The target was sirohydrochlorin chelatase from Phycicoccus, a member of an enzyme family that inserts metal ions into tetrapyrroles. The site combined hydrophobic helical surfaces with loops bearing glycines, serines and a few charged residues. The binder was a nanobody.

Target sequence: MTAAHALVLVAHGTRSPIGRARVRELVDGVRMLAPHRRVLLAHVDVEEPRVGDLLAHEGESADVVPLFLSAGVHVRQDVLDAARDVHGARVLEHLGMRPVITDLLVEAAQTLRGSGPVVLASAGSSNDRARAEVQALGERLAERLGREVMVGFVGGPGPSVEAAIATASAAEGIVTHLLAPGLFADLVAKHAGAQGIPVTAPLLDTDHGRAAVARDIVAHVAAAV

Starting nanobody: QVKLQESGGGLVQPGESLTLSCAVSVRGLTIIALGWYRQAPGKQREMVASIYVTGSIDYLDSVKGRFTVSRDNTKNTVKLQMNSLKPEDTAIYYCNANAYNDGHEKEYWGQGTQVTVSS

Computed backbone of the complex, before any changes:
Amino acid sequence: MTAAHALVLVAHGTRSPIGRARVRELVDGVRMLAPHRRVLLAHVDVEEPRVGDLLAHEGESADVVPLFLSAGVHVRQDVLDAARDVHGARVLEHLGMRPVITDLLVEAAQTLRGSGPVVLASAGSSNDRARAEVQALGERLAERLGREVMVGFVGGPGPSVEAAIATASAAEGIVTHLLAPGLFADLVAKHAGAQGIPVTAPLLDTDHGRAAVARDIVAHVAAAV
Amino acid sequence: QVKLQESGGGLVQPGESLTLSCAVSVRGLTIIALGWYRQAPGKQREMVASIYVTGSIDYLDSVKGRFTVSRDNTKNTVKLQMNSLKPEDTAIYYCNANAYNDGHEKEYWGQGTQVTVSS
């Protein structure tokens, strides 16, 4: 599995110029680590090319990696639908299921002072399984940090970021469970600012985060063969 | 779904004021940011003023102190009070909304309303 096999990274899409840049820098990192692969970027929404259009034009075997932190059923289904009619397209597990994400969040949280509660701020989902995955992630973070972790969502069902801060009773920081800069990251930062507490950067907003995710993507794709 | 309908544009003299209004119709979505963008001839569209669900407000630097954005949640409207208008403010002004859509943002635009500040 070498020369003509495409590796398609699928982002949701964003209007944030910085968010777009961070995703493109991740893609460049993947290209550097897998120079024999045709590495392409596609999007579910907002930006071009759309995943459906790109896959239709490829017409060949492709590994499709969703760059999503949560198992939002509708977004993941859009990727699966786009790949369904393309012979040889294979949709791999989304990023949020990968241990590298937990490791990066632990490292980010370790930059927060104190030993008291922190909030894990996530985008949210209408899907119960997706929200349960984030709650389980919060439990794993709490175990690894030895700190209380309260999960809050930017929107949708479940506790809001504001409610999680209130429940923590003296939250000492916010751990950002978002891939790239953009509106949701801005809102999380505004919540932290309103409370006078620190907030960690989105995962791809650091050189370390981009490098770690790029390495995981390449390893994941190689192991899936 | 989100529908946006602007009103209040027009032709004015420098130093005069205008109030833009945007009626927001929302079904099945939560709005997380509302505001105004503008596009002058030959230029890229730029944010003028935004109100976030947190209550925070951002303004374009060149309009700070002259423009005021406000939101009436009970009437589902967002307004832009534009004072001390300058020829440089001539542009099409667009109402813009960002809604929460299942873990992602979804952006909506109005049709735009022309503001012309004559010299």

Numbering runs sequentially along each chain and follows no antibody scheme. At the start, CDR1 and CDR2 lay against the target's helix at Leu183, Phe184 and Leu187, while CDR3 reached its His12, Asp45 and the loops around Gly124 and Gly155. All structures and effects on binding were computed rather than measured. Each trial modified the best design so far, the incumbent, and was compared with it.

## Trial 1: Glu107Trp

Glu107Trp replaced a CDR3 residue that had no steady contact with the target. The predicted effect on binding was unfavorable, and the starting design remained the incumbent. The variant could not be placed reliably on the target, leaving the cause unclear.

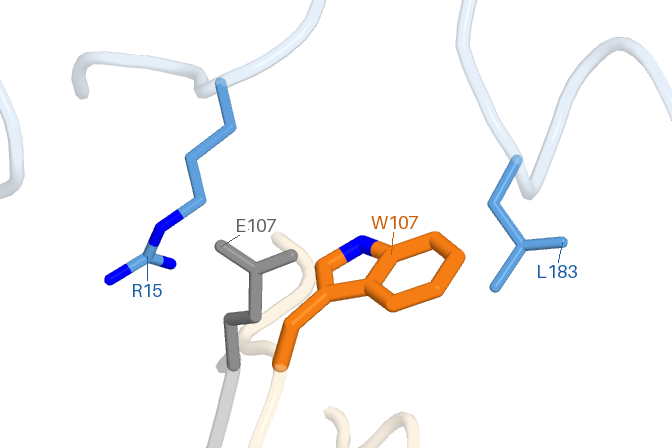
Glu107Trp, with the old side chain in gray, the new in orange, and the target's Arg15 and Leu183 in blue. Throughout, dashed lines are the polar contacts of just the one model drawn; the discussion ignores those that don't recur across predictions.

## Trial 2: Ile32Leu

Ile32Leu reshaped a CDR1 side chain resting on the target's Leu183 and Phe184. It pushed predicted binding sharply upward and was carried forward. Leucine kept both partners, so branching farther from the backbone may simply have fitted the helix better. Elsewhere, the binder's Tyr37 and Thr54 gained contacts with the target's Arg15 and Asp186, respectively, although some CDR3 contacts lapsed.

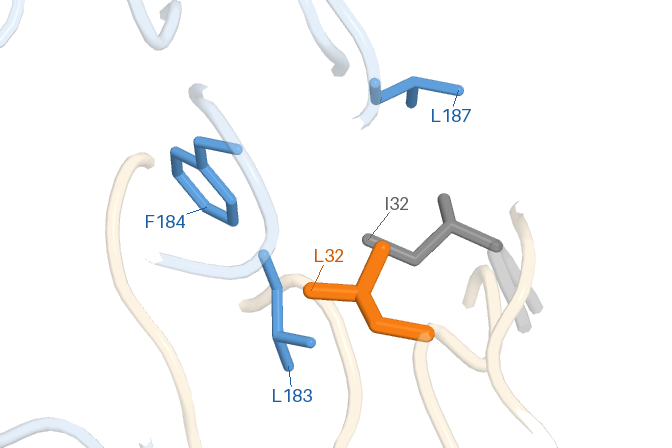
Ile32Leu beside the target's Leu183, Phe184 and Leu187.

## Trial 3: Val53Trp+Thr54Asp+Tyr100His

In CDR2, Val53 had touched the target's Leu187, and Thr54 its Asp186 and Lys190. In CDR3, Tyr100 had hydrogen-bonded to the target's backbone at Ala123 and Gly155 and leaned on its Phe184. The variant was predicted to bind far worse and was dropped. No dependable model of the complex emerged. Crowding by tryptophan, repulsion between aspartates and loss of the tyrosine's bonds were all plausible causes.

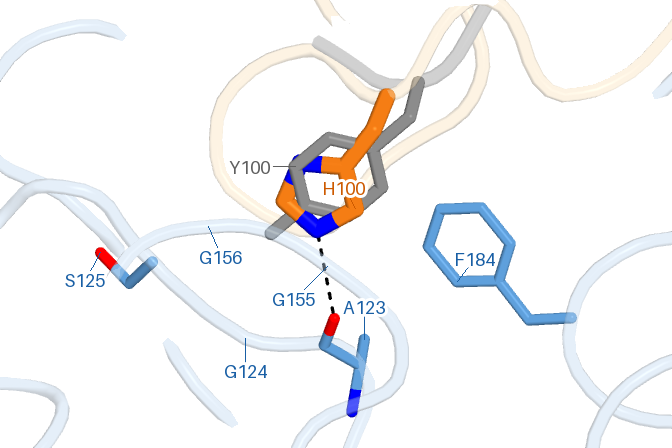
Tyr100His among the target's Ala123, Gly124, Gly155 and Phe184.

## Trial 4: Tyr52Gln+His104Ile+Lys106Asn

Tyr52 in CDR2 had covered the target's Leu183. In CDR3, His104 had met the target's His12 and Val75, and Lys106 had formed a salt bridge with its Asp45. The computed verdict was strongly unfavorable, so the incumbent stood. The variant's placement was uncertain, but giving up aromatic packing and a charge pair together may have been costly.

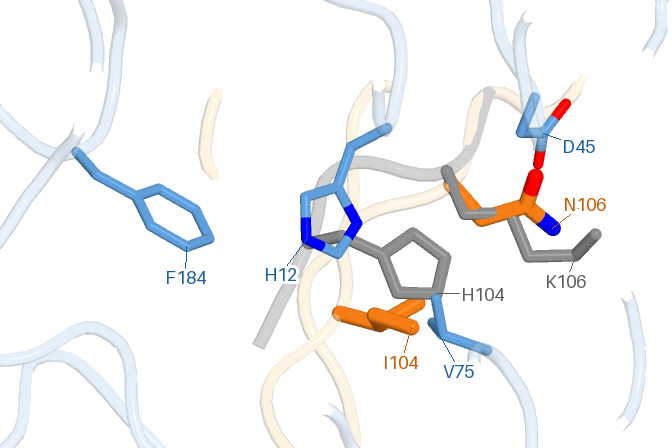
His104Ile+Lys106Asn, laid onto the earlier design's pose, near the target's His12, Asp45 and Val75.

## Trial 5: Tyr100Met

Tyr100Met removed the CDR3 tyrosine bonded to the target's Ala123 and Gly155. It drove predicted binding steeply downward and was set aside. Methionine lay against the target's Val154, Gly155 and Phe184 but made neither hydrogen bond, suggesting that packing alone could not replace them in this design.

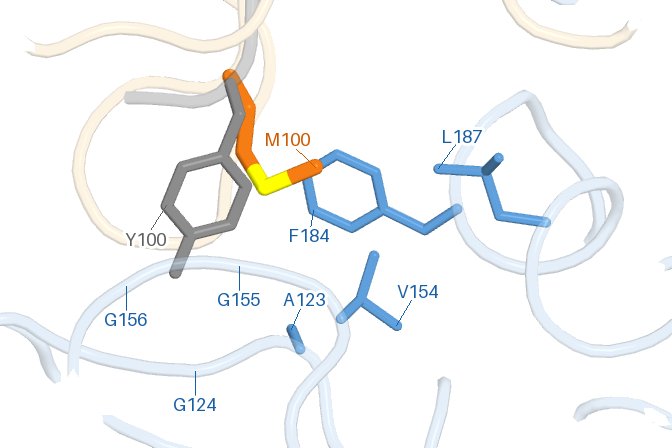
Tyr100Met with the target's Ala123, Val154, Gly155 and Phe184.

## Trial 6: Thr30Phe+Tyr100Met+His104Gly

Here Tyr100Met was joined by substitutions at Thr30, a CDR1 residue with no stable partner, and His104, which had touched the target's His12 and Val75. The variant was predicted to bind better and became the incumbent.

Phe30 reached the target's Val154, Gly155 and Leu187, Met100 met its Gly124, Gly155 and Phe184, and Gly104 only grazed the surface. The binder's Asp102 also gained contacts with the target's Gly72 and Val75. Since methionine alone had fared badly, the new aromatic packing, the room left by glycine, or both probably compensated.

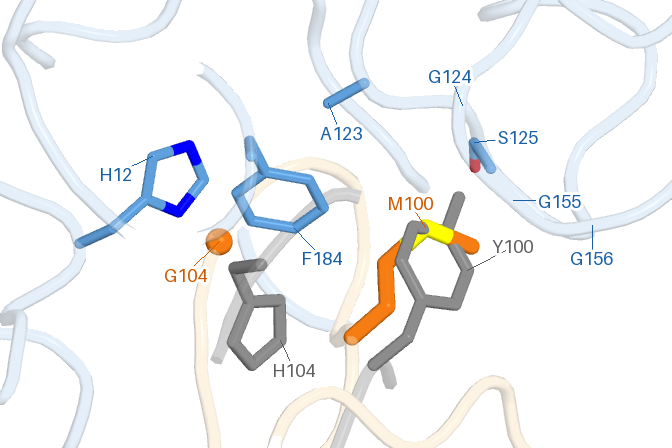
Tyr100Met+His104Gly near the target's His12, Gly124, Gly155 and Phe184.

## Trial 7: Asn98Leu+Glu107Asp

In the incumbent's CDR3, Asn98 lay against the target's Arg15 and Glu107 against its Val46. The pair of substitutions was computed to be favorable and was kept. Leu98 preserved the contact with the arginine, Asp107 formed a salt bridge to it, and the binder's Asn96 regained a hydrogen bond to it. Asp107 also made a backbone hydrogen bond with the target's Asp45, despite their like charges. Fuller engagement of the arginine was a likely explanation, though neither substitution was tested alone.

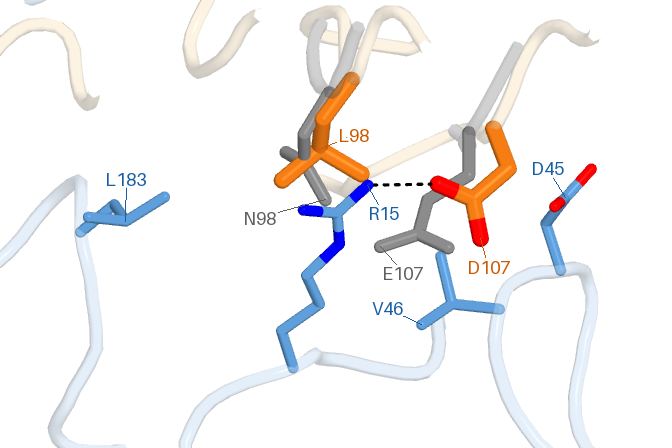
Asn98Leu+Glu107Asp around the target's Arg15, Asp45 and Val46.

## Trial 8: Leu32Tyr+Tyr52Pro

Leu32 and Tyr52 had both rested on the target's Leu183, with Leu32 also touching its Phe184. The substitutions sent predicted binding far downward and were discarded. Tyr32 retained the leucine's partners, but Pro52 made no lasting contact, and the binder's Thr54 lost its backbone hydrogen bond with the target's Lys190. Proline may have distorted CDR2, or tyrosine may have crowded the helix.

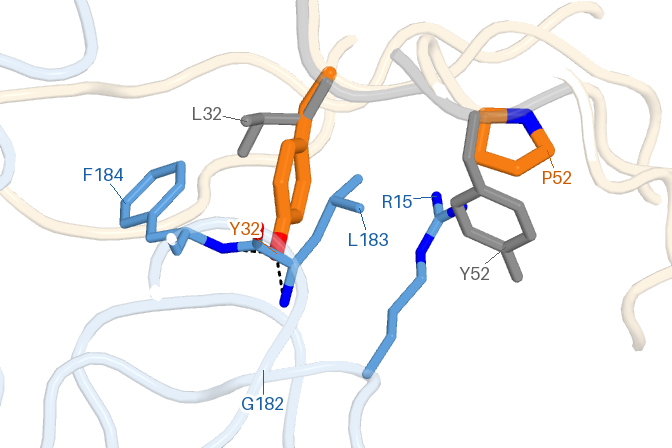
Leu32Tyr+Tyr52Pro beside the target's Leu183 and Phe184.

## Trial 9: Gly103Ser

Gly103 in CDR3 had shared a backbone-to-backbone hydrogen bond with the target's Gly124. The Gly103Ser variant was expected to bind worse, so glycine stayed. Serine bonded to the target's His12 instead, and the binder's Asp102 lost its bond to the target's His74 backbone. The loop probably relied on a conformation that glycine adopted more easily.

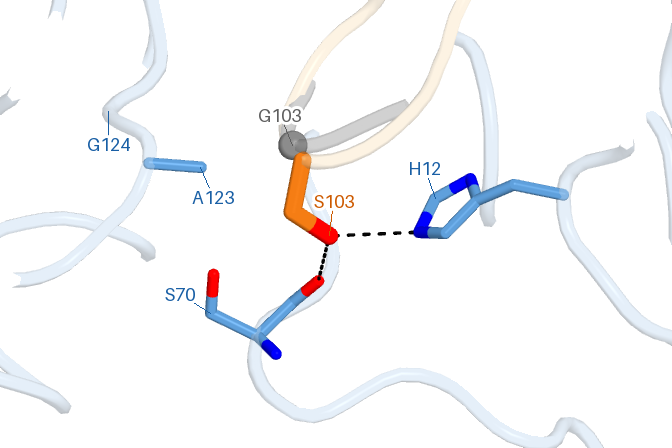
Gly103Ser with the target's His12, Ser70 and Gly124.

## Trial 10: Asn101Arg

Asn101Arg lengthened a CDR3 residue that had only brushed the target's His12, Val44 and Val75. The predicted effect was neutral, and the incumbent was retained. Arginine lay against the target's His74 and formed a salt bridge with its Asp78. The cost of desolvating and ordering a flexible, charged side chain may have cancelled those gains.

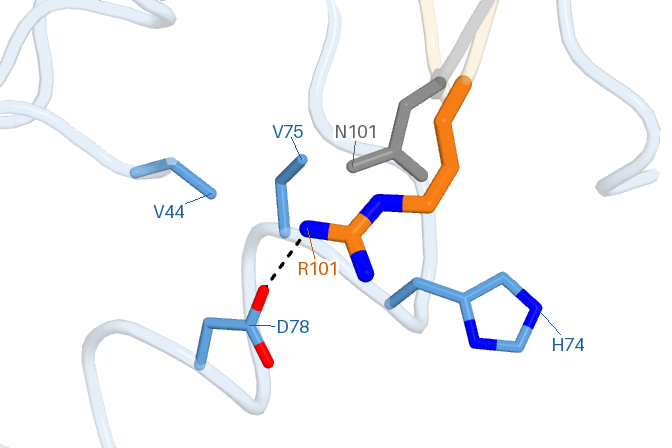
Asn101Arg near the target's His74, Val75 and Asp78.

## Trial 11: Ala33Tyr+Gly104Ser

Ala33 in CDR1 had made glancing contact with the target's Arg15, as had Gly104 in CDR3 with its His12 and Phe184. Enlarging both lowered predicted binding greatly, and neither substitution was kept. The complex could not be modelled with confidence, so a lack of room remained only a conjecture.

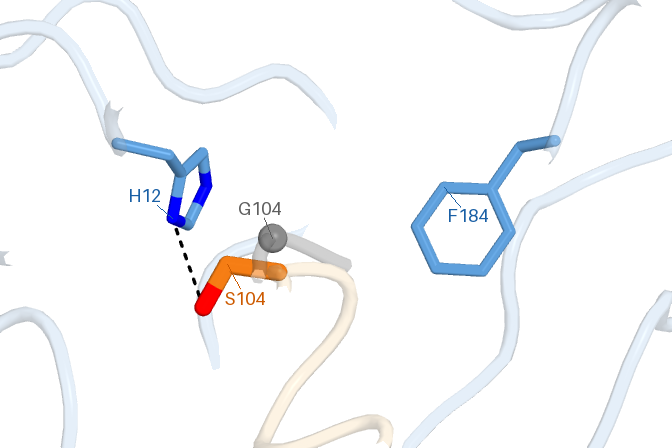
Gly104Ser beside the target's His12 and Phe184.

## Trial 12: Lys106Asn

Lys106Asn shortened and neutralized a CDR3 side chain lying against the target's Asp45. The variant was computed to bind worse, and lysine remained. Asparagine still touched the aspartate and hydrogen-bonded to it, but the binder's Phe30 lost contact with the target's Val154, and Asp102 again lost its bond to the target's His74. A positive charge plausibly helped here, especially with the binder's acidic Asp107 next door.

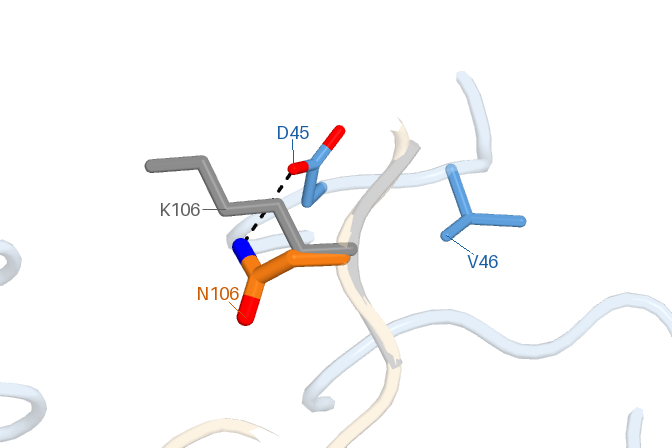
Lys106Asn with the target's Asp45 and Val46.

## Trial 13: Leu32Trp+Ser50Trp+Lys106Ala

Leu32 had fitted against the target's Leu183 and Phe184, Ser50 in CDR2 had hydrogen-bonded to its Arg15, and Lys106 had touched its Asp45. The prediction was strongly unfavorable, and the incumbent held. No trustworthy binding geometry was found. The tryptophans may have overfilled the interface, and losing the lysine may have added to the penalty.

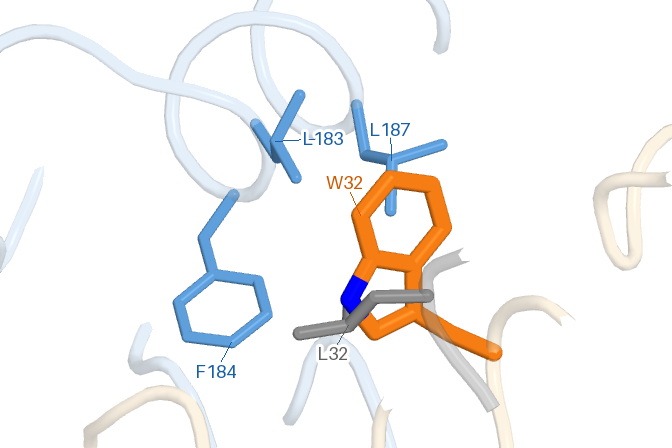
Leu32Trp beside the target's Leu183, Phe184 and Leu187.

## Trial 14: Phe30Ser

Phe30Ser removed the CDR1 ring spanning the target's Val154, Gly155 and Leu187. It moved predicted binding downward and was not adopted. Serine hydrogen-bonded to the target's Gly156 backbone, while the binder's Thr54 lost its bond with the target's Lys190. A small polar contact apparently could not repay the lost hydrophobic packing.

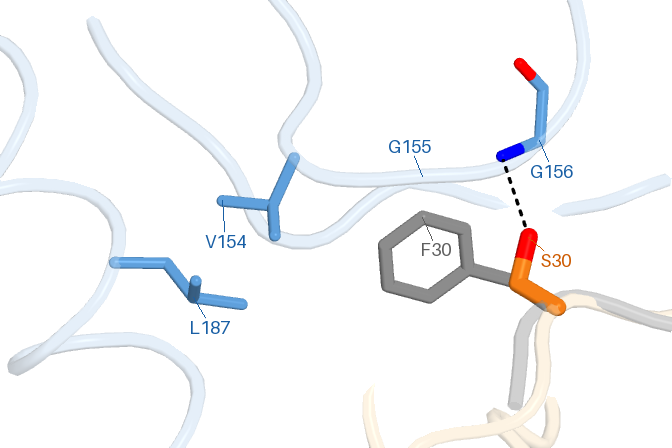
Phe30Ser among the target's Val154, Gly155, Gly156 and Leu187.

## Trial 15: Met100Phe+Gly104Tyr

In CDR3, Met100 had lain against the target's Gly124, Gly155 and Phe184, while Gly104 had made little contact. The variant was predicted to bind far worse and was rejected. Yet Phe100 additionally reached the target's Ala123 and Ser125, and Tyr104 met its His12, Val44, Asp45 and Val75 and hydrogen-bonded to its Asp78. These gains did not explain the result. The binder's Phe30 lost contact with the target's Val154 and Gly155, hinting that the added bulk had disturbed the fit elsewhere.

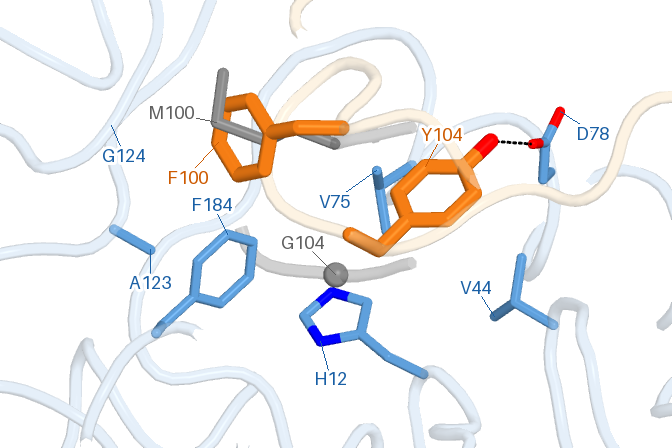
Met100Phe+Gly104Tyr with the target's His12, Val75, Asp78, Gly124 and Phe184.

## The design and its interface

The best design was that of trial 7, carrying Thr30Phe+Ile32Leu+Asn98Leu+Tyr100Met+His104Gly+Glu107Asp. Its interface was modelled with confidence, and it was predicted to bind far better than the start.

Final nanobody: QVKLQESGGGLVQPGESLTLSCAVSVRGLFILALGWYRQAPGKQREMVASIYVTGSIDYLDSVKGRFTVSRDNTKNTVKLQMNSLKPEDTAIYYCNALAMNDGGEKDYWGQGTQVTVSS

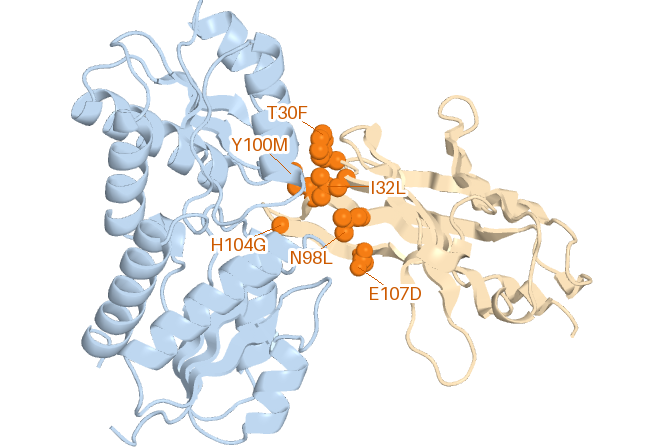
The final complex, with the target in pale blue, the binder in pale orange, and side chains differing from the start as orange spheres.

The predictions favored closely fitted hydrophobic side chains on the target's Leu183, Phe184 and Leu187. Single substitutions supported the binder's Phe30 and Leu32, while Tyr52 and Val53 completed that surface. The target's Arg15 was best accommodated by hydrogen bonds from the binder's Tyr37, Ser50 and Asn96, packing from Leu98 and a salt bridge from Asp107, and its Asp45 by a lysine at binder position 106. In CDR3, glycine was preferred at 103 and featured at 104 in the best design, while methionine at 100 prevailed only alongside Phe30 and Gly104.

The predictions weighed against combinations placing large rings at binder positions 32, 33, 50 or 53, removing Tyr52, or enlarging Gly104. They also disfavored trading a well-placed ring, charge or glycine for a new side-chain hydrogen bond.